Editing a nanobody against the nitrite reductase small subunit NirD

A tryptophan, with its broad indole ring, stood out on one strand of the target site, among tyrosines, arginines and loops bearing glutamates and serines. The target was NirD, the small subunit of nitrite reductase from Gordonia, and the binder was a nanobody (VHH) of 112 residues. All structures and binding outcomes described here were computed predictions, and none came from an assay.

Target sequence: MTVAARSTANEPADATTHPEAVPGQWVRACALADLAVGRGAGVLGPDFEQAALFRIPAVETDREAVVGRTRIYAIGNIDPFARAAVLSRGVTGDRAGEPTVASPLGKQVFSLRSGICLDDESMSVPSYAVRVVDDIVEVYFQRR

Starting nanobody: EVQLVESGGGLVQAGGSLRLSCVASGITDGDYFIAWYRQPPGNERDWVATIIQGSETYADSVKGRFTVSRDNAKNTLYLQMNSLEPEDTATYYCWDIYNEIWGQGTLVTVSS

The two are predicted to dock like this:
Amino acid sequence: MTVAARSTANEPADATTHPEAVPGQWVRACALADLAVGRGAGVLGPDFEQAALFRIPAVETDREAVVGRTRIYAIGNIDPFARAAVLSRGVTGDRAGEPTVASPLGKQVFSLRSGICLDDESMSVPSYAVRVVDDIVEVYFQRR
Amino acid sequence: EVQLVESGGGLVQAGGSLRLSCVASGITDGDYFIAWYRQPPGNERDWVATIIQGSETYADSVKGRFTVSRDNAKNTLYLQMNSLEPEDTATYYCWDIYNEIWGQGTLVTVSS
């Protein structure tokens, strides 16, 4: 209760008038058909946040987020070693069943699931939620 | 249809611990993108922690004291809160990023 005019006054004009914090937003990235299997694409979110979107062949144990026998991942696009927005141009691969991308600049390898650098676990990029709605790929950017 | 129910809140002395649960029902997809938020009395909801496909992030104010974990068989996310302080007093909510649904909240009160 934050209504300023009375003795319950740690609140705004009244308890019903201030909006709830908005957790984040889904950003429309591209048509699913435009995201080639094994390729990455850059996505610009709010406040200059950049994600790298990847479409990877699904394996038999990938029951989650499978679209057309592929899985879509999103991680931060900025290579934290090179400080450049390049991970969408990286080489996708696999380490012991973990889907990965290698930076095109420093060749460090990142998990597409977690964003953790497998070569140096002290370094990471964010991981992002992804969905497909009406054949459009969307990426969730959390408000901080 | 997806529903989230938090539990485990209560009254605890400063320095104590609580474990909150967020039980999700109606989830059929394997992706689980959950965030914990808290709303201190008379204030807005603040982000606490997020788990996205094994990536865990925490607000600076709780880092090192709070840990998220998950039991996939029960569709349950836990928030382990250690070294609680009076400033942690709040209603704690879970948020399902994929389905865009809040839980009903569970109250945590930390007494000095």
């Amino acid at each position: 209760m934050t209504v300023a005019a009375r003795s319950t006054a740690n609140e705004p004009a009244d308890a019903t008038t201030h909006p709830e914090a908005v957790p984040g937003q889904w950003v429309r990235a591209c048509a699913l058909a435009d995201l080639a299997v094994g390729r990455g694409a850059g996505v610009l979110g709010p406040d200059f946040e950049q994600a790298a979107l990847f479409r990877i062949p699904a394996v038999e144990t990938d029951r989650e987020a499978v679209v057309g026998r592929t899985r879509i991942y999103a991680i931060g696009n900025i290579d934290p070693f090179a400080r450049a927005a390049v991970l969408s141009r990286g080489v996708t691969g696999d380490r012991a069943g973990e889907p990965t991308v290698a930076s095109p600049l420093g060749k460090q390898v990142f998990s597409l699931r977690s964003g953790i650098c497998l070569d140096d676990e002290s370094m990471s990029v964010p991981s992002y939620a992804v969905r497909v709605v009406d054949d459009i790929v969307e990426v969730y950017f959390q408000r901080r | 249809e997806v529903q989230l129910v938090e539990s485990g809140g209560g009254l605890v002395q400063a320095g104590g611990s609580l474990r909150l649960s967020c039980v999700a029902s109606g989830i059929t997809d394997g992706d689980y993108f959950i965030a914990w938020y808290r709303q201190p009395p008379g204030n807005e909801r603040d982000w606490v922690a997020t788990i996205i496909q094994g990536s865990e992030t925490y607000a600076d104010s709780v880092k090192g004291r709070f840990t998220v974990s998950r039991d996939n068989a029960k569709n349950t996310l836990y928030l382990q809160m250690n070294s609680l302080e009076p400033e942690d007093t709040a209603t704690y909510y879970c948020w399902d990023i994929y389905n865009e649904i809040w839980g009903q909240g569970t109250l945590v009160t930390v007494s000095s």

Residues were numbered sequentially along each chain, not by an antibody convention. In the starting model, the binder's CDR3 lay against the target's Trp26, Arg131 and Tyr140, while CDR2 met Ser114, Ser127, Tyr128 and Gln142. CDR1 reached the target's Arg71 and Ala129, and framework aromatics rested on its Pro23. Each mutant carried one edit to the binder and was compared with the baseline, the best design up to that point.

1. Within the binder's CDR1, p.Gly30Ala did not appreciably alter the predicted affinity. Glycine had grazed the target's Glu64, and alanine, in a shifted pose, grazed Arg63 instead. The added methyl group apparently found little to hold at this edge of the site, and the baseline stayed as it was.

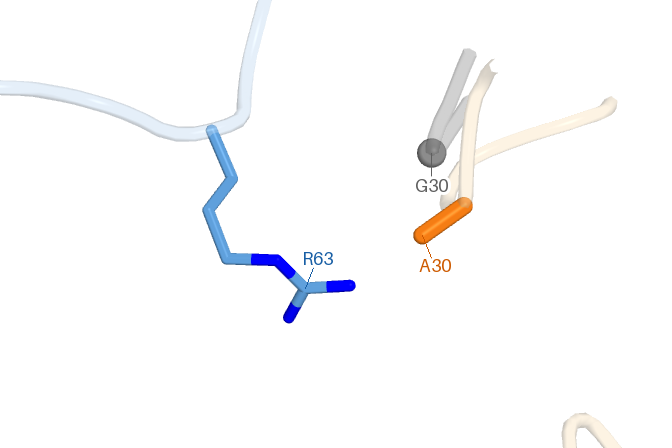
The p.Gly30Ala edit near the target's Arg63, with the old binder laid onto the new pose, the old side chain in gray, the new in orange and target residues in blue. Here and below, any dashes link polar atoms that lie close in one sampled model; the text goes by what most predictions agree on, which may be fewer bonds.

2. Against the target, the CDR2 mutant p.Gln53Asn was predicted to perform better than the baseline. Glutamine had only brushed the target's Arg71, Tyr73, Arg113, Ser114 and Ser127, whereas asparagine settled against Arg113. The same neutral amide, on a chain one carbon shorter, seemed to seat more firmly. This mutant became the baseline.

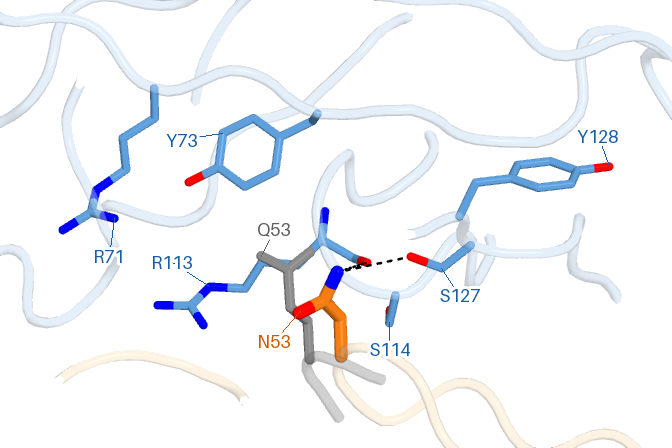
The p.Gln53Asn edit among the target's Arg71, Tyr73, Arg113 and Ser114.

3. For p.Ile52Trp in CDR2, the predicted outcome was a loss of affinity. Isoleucine had lain against the target's Ser127 and Tyr128. Tryptophan hydrogen-bonded to Ser127 and reached Ala129, but it left Tyr128 and the binder moved. The indole was probably too bulky for the original fit, and isoleucine was kept.

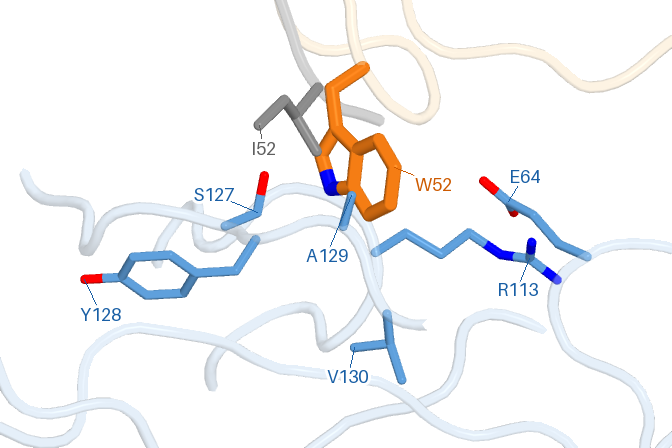
The p.Ile52Trp edit beside the target's Ser127, Tyr128 and Ala129.

4. When p.Tyr98Glu was introduced into CDR3, the modelled complex was about as tight as before. Tyrosine had rested on the target's Trp26, while glutamate only skimmed Trp26 and Arg131. New contacts elsewhere, including hydrogen bonds from the binder's Tyr37 to Gln142 and from its Ser55 to the Ser127 backbone, may have offset the missing ring. The edit was not adopted.

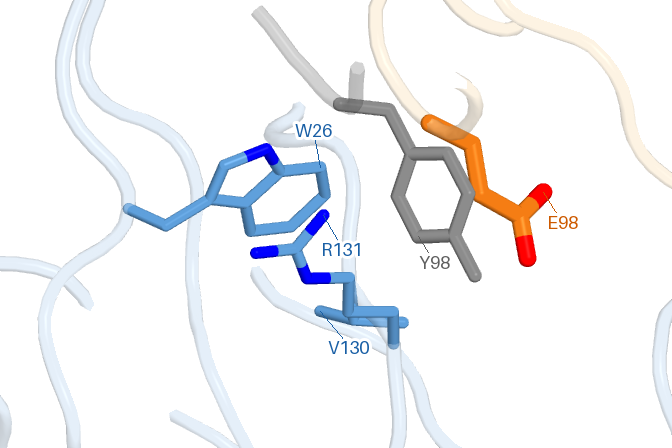
The p.Tyr98Glu edit near the target's Trp26 and Arg131.

5. The CDR1 edit p.Asp31Glu left the binder, by prediction, about as potent at binding as the baseline. Aspartate had sat near the target's similarly charged Glu64, and the longer glutamate hydrogen-bonded to the Ala65 backbone instead. The binder's Ile97 gained a backbone hydrogen bond to Trp26, but its Glu100 lost a salt bridge with Arg131. These changes seemed to cancel, and aspartate stayed.

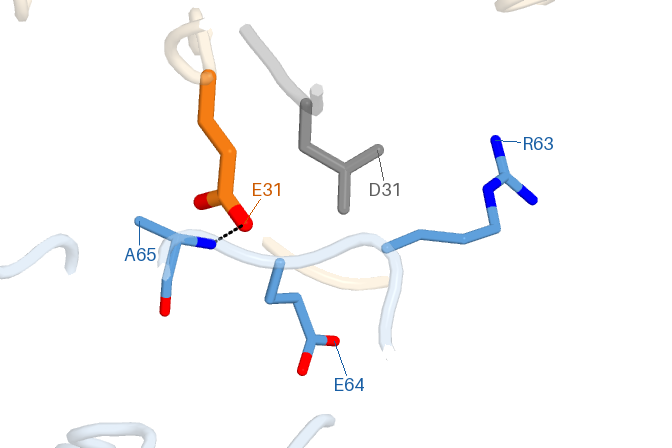
The p.Asp31Glu edit beside the target's Glu64 and Ala65, with the old binder laid onto the new pose.

6. In CDR3, p.Ile97Tyr made little difference to the computed affinity. Isoleucine had nestled against the target's Trp26 and Tyr140. In a shifted pose, tyrosine kept the Tyr140 contact, bonded to Trp26 through its backbone and hydrogen-bonded to Gln142. The binder's Thr50 lost its own bond to Gln142 and its Glu100 let go of Trp26 and Arg131, while its Asn53 gained bonds to Glu64 and Arg71. Another large side chain thus appeared acceptable here, but the baseline was unchanged.

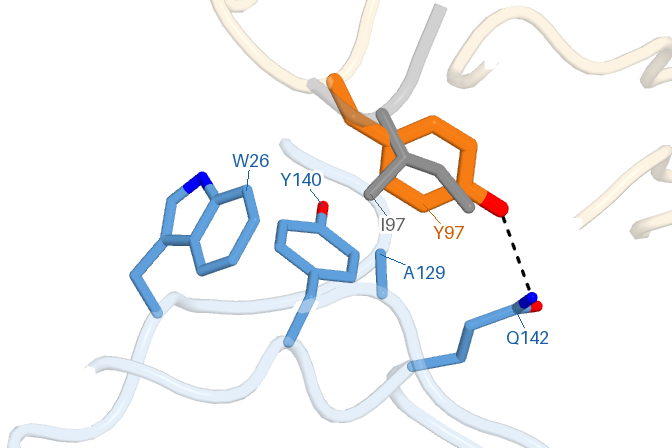
The p.Ile97Tyr edit among the target's Trp26, Tyr140 and Gln142.

7. The CDR2 mutant p.Asn53His performed on par with the baseline in the predictions. Histidine preserved the contact with the target's Arg113 and added a hydrogen bond to Glu64, but the pose moved and the binder's Tyr98 came off Trp26. A small polar ring seemed a fair substitute for the amide. Asparagine was retained.

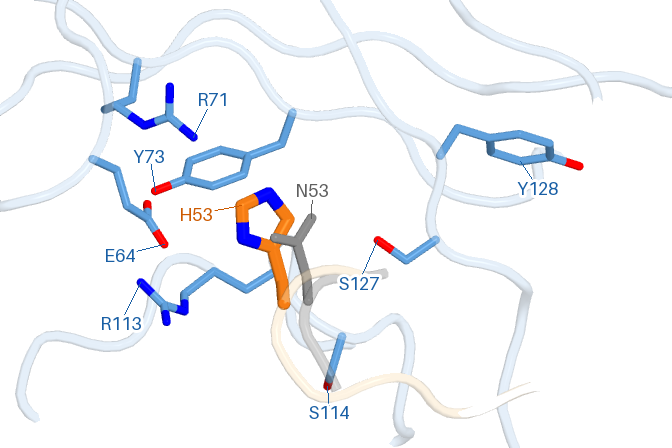
The p.Asn53His edit with the target's Glu64, Arg71 and Arg113.

8. For p.Gly54Glu in CDR2, the predicted outcome was a large gain of affinity. Glycine had made no lasting contact. Glutamate lay against the target's Arg113 and Ser114 and formed a backbone-to-backbone hydrogen bond with Arg113, despite approaching the negative charge of Glu98. The binder repositioned, its Ile52 reaching Ala129 and the backbones of its Ile97 and Tyr98 bonding to Trp26 and Arg131, although the Tyr98 contact and Glu100 hydrogen bond with Trp26 lapsed. Filling an unused position and reseating the loops probably both helped. This mutant became the baseline.

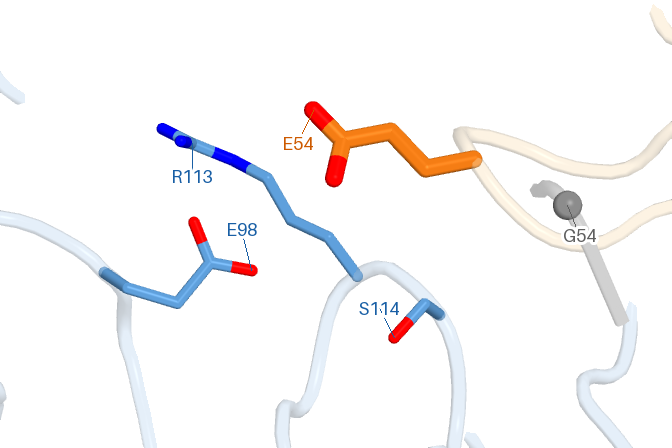
The p.Gly54Glu edit with the target's Glu98, Arg113 and Ser114.

9. With p.Ile101Ser in CDR3, the complex was predicted to be essentially no different. Neither side chain touched the target consistently, which likely explained the tolerance. Elsewhere, the binder's Glu54 gained a salt bridge with Arg113 as its Glu100 lost one with Arg131. The edit was set aside.

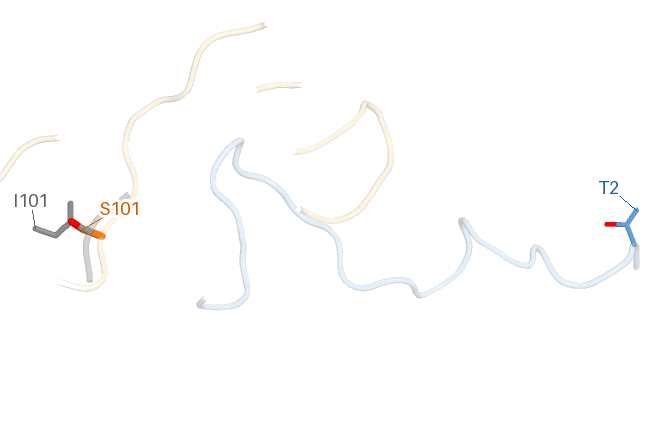
The p.Ile101Ser edit, shown with the target's Thr2.

10. The CDR2 edit p.Thr50Ile rendered the binder far less potent at binding in the model. Threonine had hydrogen-bonded to the target's Gln142, whereas isoleucine, also branched but without a hydroxyl, scarcely reached it. The exchange of salt bridges seen in mutant 9 recurred, but it had been harmless there, so the lost hydrogen bond was the likelier cause. In mutant 6, Tyr97 had supplied Gln142 with a replacement partner. Threonine was kept.

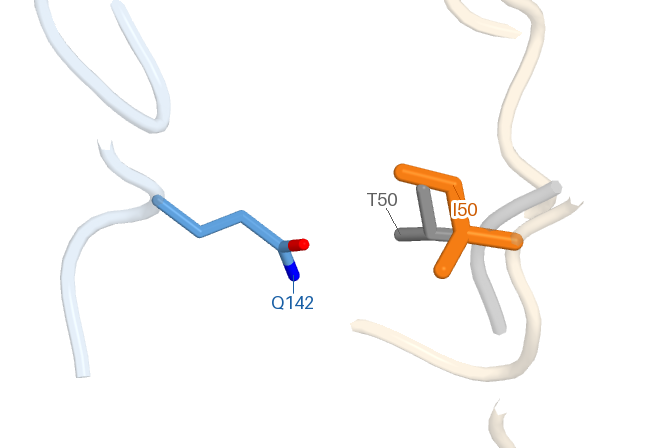
The p.Thr50Ile edit facing the target's Gln142.

11. Also in CDR2, p.Ser55Leu greatly decreased the predicted affinity. Serine had fitted against the target's Ser114, and leucine contacted both Ser114 and Arg113. The pose changed, however, and the binder lost the Glu54 backbone bond with Arg113, the Ile52 contact with Ala129 and the Trp47 contact with Gln142. Its Asn53 bonded to the Arg113 backbone and its Trp95 reached Val22, apparently too little compensation. Leucine probably crowded this polar loop, and serine remained.

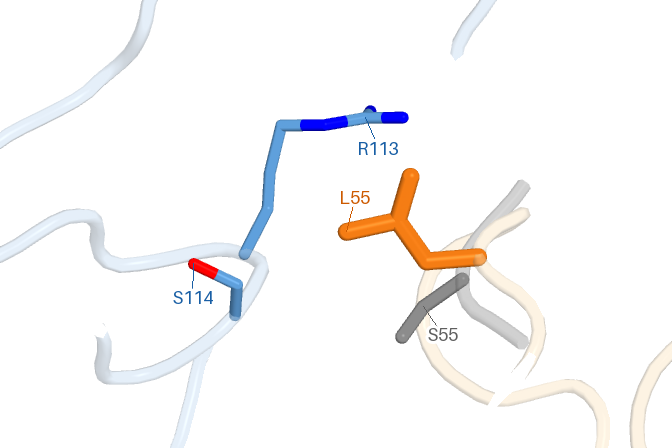
The p.Ser55Leu edit beside the target's Arg113 and Ser114, with the old binder laid onto the new pose.

12. Against the target, the CDR3 mutant p.Tyr98Ala was computed to do about as well as the baseline. Alanine gave up tyrosine's packing against the target's Arg131 but kept the backbone hydrogen bond to it. The pose shifted, and the binder's Trp95 lost its bond to Tyr140. As with glutamate earlier, the ring appeared dispensable, though removing it offered no reason to change the baseline.

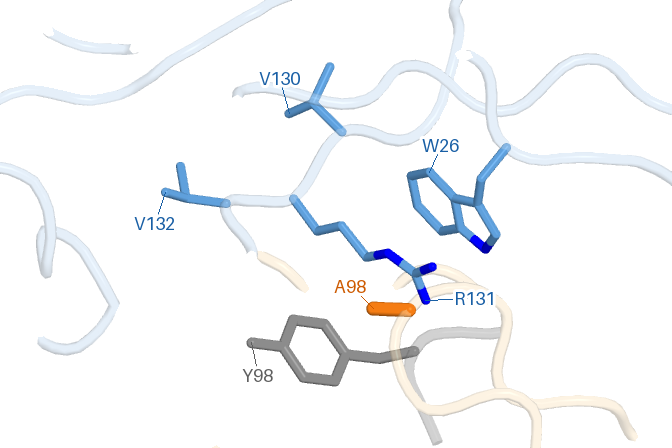
The p.Tyr98Ala edit near the target's Trp26 and Arg131.

13. For p.Ile97Ser in CDR3, the predicted outcome was a large loss of affinity. Isoleucine had pressed against the target's Trp26 and Tyr140 and bonded to Trp26 through its backbone. The mutant could not be placed reliably, so its contacts were unknown. Since tyrosine had been tolerated, these aromatic residues probably required a partner with substantial nonpolar surface. Isoleucine was retained.

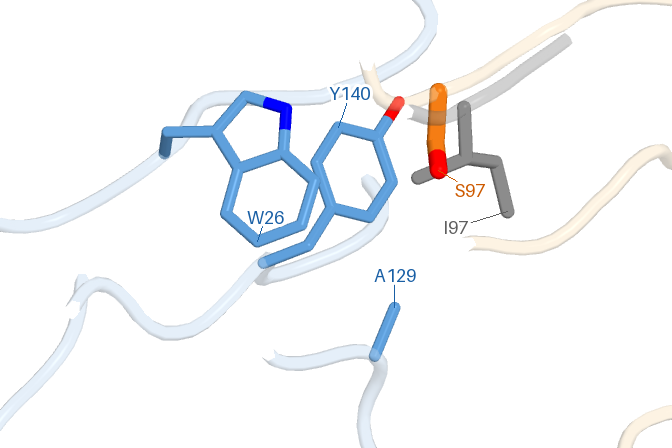
The p.Ile97Ser edit near the target's Trp26 and Tyr140, with the mutant laid onto the earlier design's pose.

14. When p.Asn53Met was introduced into CDR2, the modelled complex was weaker. In this baseline, asparagine hydrogen-bonded to the target's Arg71 as well as touching Arg113. Methionine did neither and lay against Tyr73. In the altered pose, the binder's Tyr98 lost its backbone bond to Arg131, although its Glu100 regained a bond to Trp26. A long nonpolar chain seemed ill suited to these charged surroundings, and the edit was dropped.

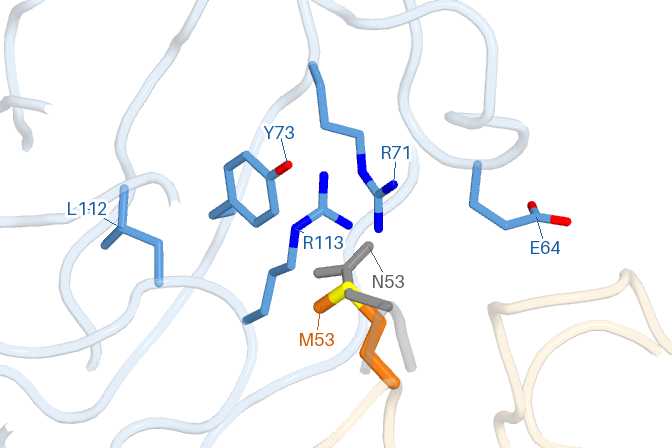
The p.Asn53Met edit among the target's Arg71, Tyr73 and Arg113.

15. The CDR3 edit p.Tyr98Arg was predicted to leave the binder about equally potent at binding. Arginine kept both of tyrosine's interactions with the target's Arg131 and added a hydrogen bond to the Val130 backbone. Elsewhere, gains and losses were mixed, with the binder's Glu100 replacing its Ile97 as a hydrogen-bonding partner of Trp26. With acidic, small and basic replacements all tolerated, side-chain identity seemed to matter little here. Tyrosine stayed.

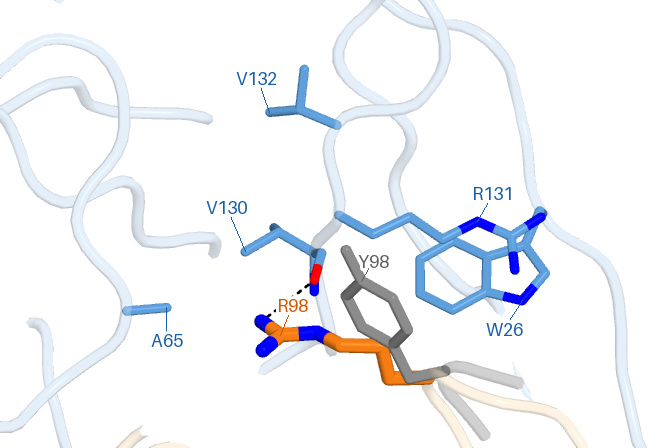
The p.Tyr98Arg edit with the target's Trp26, Val130 and Arg131.

16. Within CDR2, p.Asn53Asp decreased the computed affinity. Aspartate held the contact with the target's Arg113 and turned the hydrogen bond with Arg71 into a salt bridge, so the local contacts did not explain the decline. A further negative charge, beside the binder's Glu54 and near the target's Glu64, may have cost more than the bridge returned. The baseline kept asparagine.

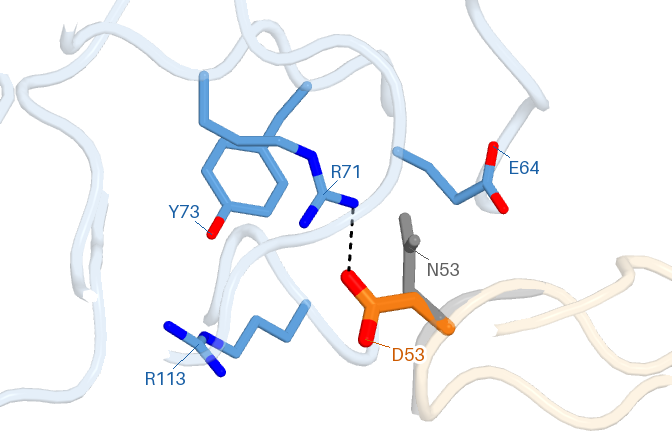
The p.Asn53Asp edit among the target's Glu64, Arg71 and Arg113.

17. The CDR2 mutant p.Asn53Tyr performed worse than the baseline in the predictions. Tyrosine lay against the target's Glu64 and Arg113 but lacked asparagine's bond to Arg71. As the pose moved, the binder's Glu54 lost its hold on Arg113 and its Ile97 lost the backbone bond to Trp26, while its Ser55 gained contact with Ser127. A ring larger than histidine's probably displaced its neighbours, and the edit was discarded.

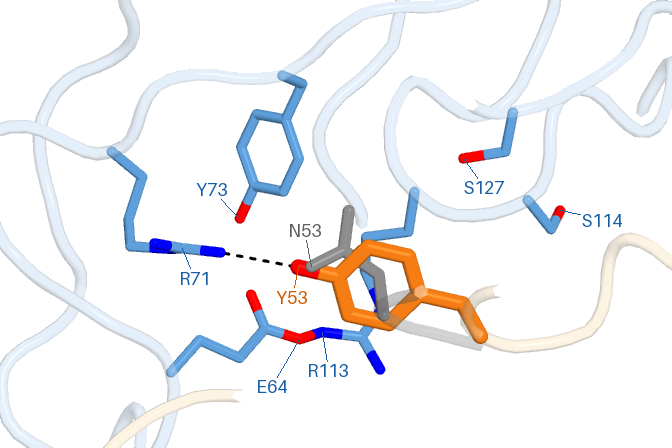
The p.Asn53Tyr edit with the target's Glu64, Arg71 and Arg113.

18. For p.Phe33Tyr in CDR1, the predicted outcome was a gain of affinity. Both rings rested on the target's Ala129, and the added hydroxyl had no evident partner. The binder's framework residue Asn72 gained a hydrogen bond to the target's Arg63, which suggested an indirect effect, but the contacts at position 33 did not account for the gain. This mutant became the baseline.

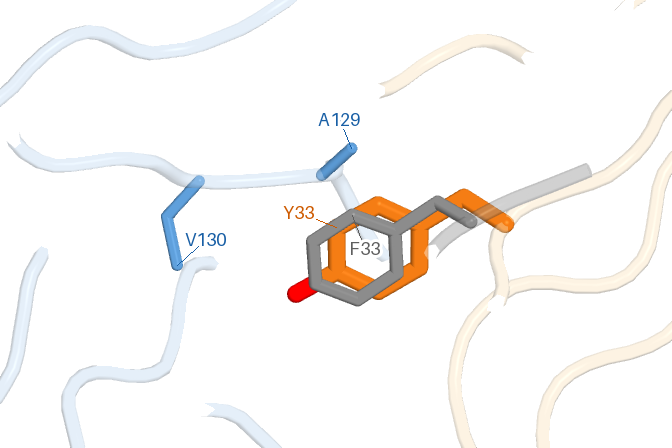
The p.Phe33Tyr edit beside the target's Ala129 and Val130.

The best design overall carried p.Phe33Tyr, p.Gln53Asn and p.Gly54Glu. Its interface was modelled with confidence, and it was predicted to bind far better than the starting nanobody.

Final nanobody: EVQLVESGGGLVQAGGSLRLSCVASGITDGDYYIAWYRQPPGNERDWVATIINESETYADSVKGRFTVSRDNAKNTLYLQMNSLEPEDTATYYCWDIYNEIWGQGTLVTVSS

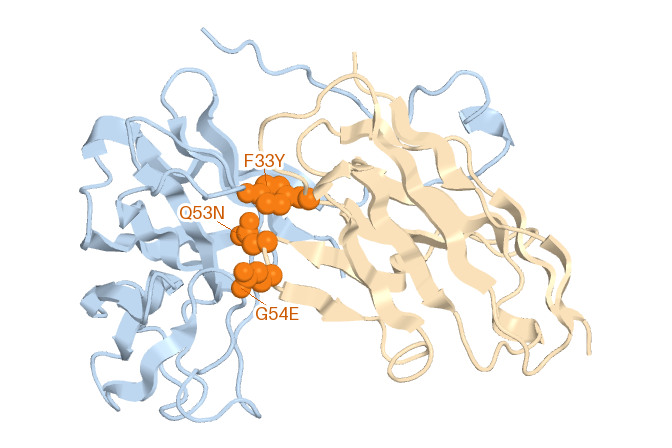
The whole final complex, with the target in pale blue, the binder in pale orange and the side chains that differ from the start as orange spheres.

Against NirD, the predictions favored a large, mostly nonpolar side chain at binder position 97 to cover the target's Trp26 and Tyr140, and a hydrogen-bonding threonine at 50 facing Gln142. Along the rest of CDR2, they favored isoleucine at 52, a compact, neutral, polar residue at 53, glutamate at 54 against the target's Arg113 and Ser114, and a small serine at 55. Tyrosine was preferred to phenylalanine at 33, over the target's Ala129. The binder's Tyr37, Trp95 and Trp102 also surrounded the target's Pro23, though their importance went untested, while positions 30, 31, 98 and 101 accepted the replacements tried without benefit.

The predictions disfavored shrinking binder position 97 to serine, removing the hydroxyl at 50, adding bulk at 52 or 55, and placing a long nonpolar, large aromatic or acidic residue at 53. A new hydrogen bond or salt bridge did not by itself ensure better predicted binding, particularly when neighbouring contacts were lost in making it.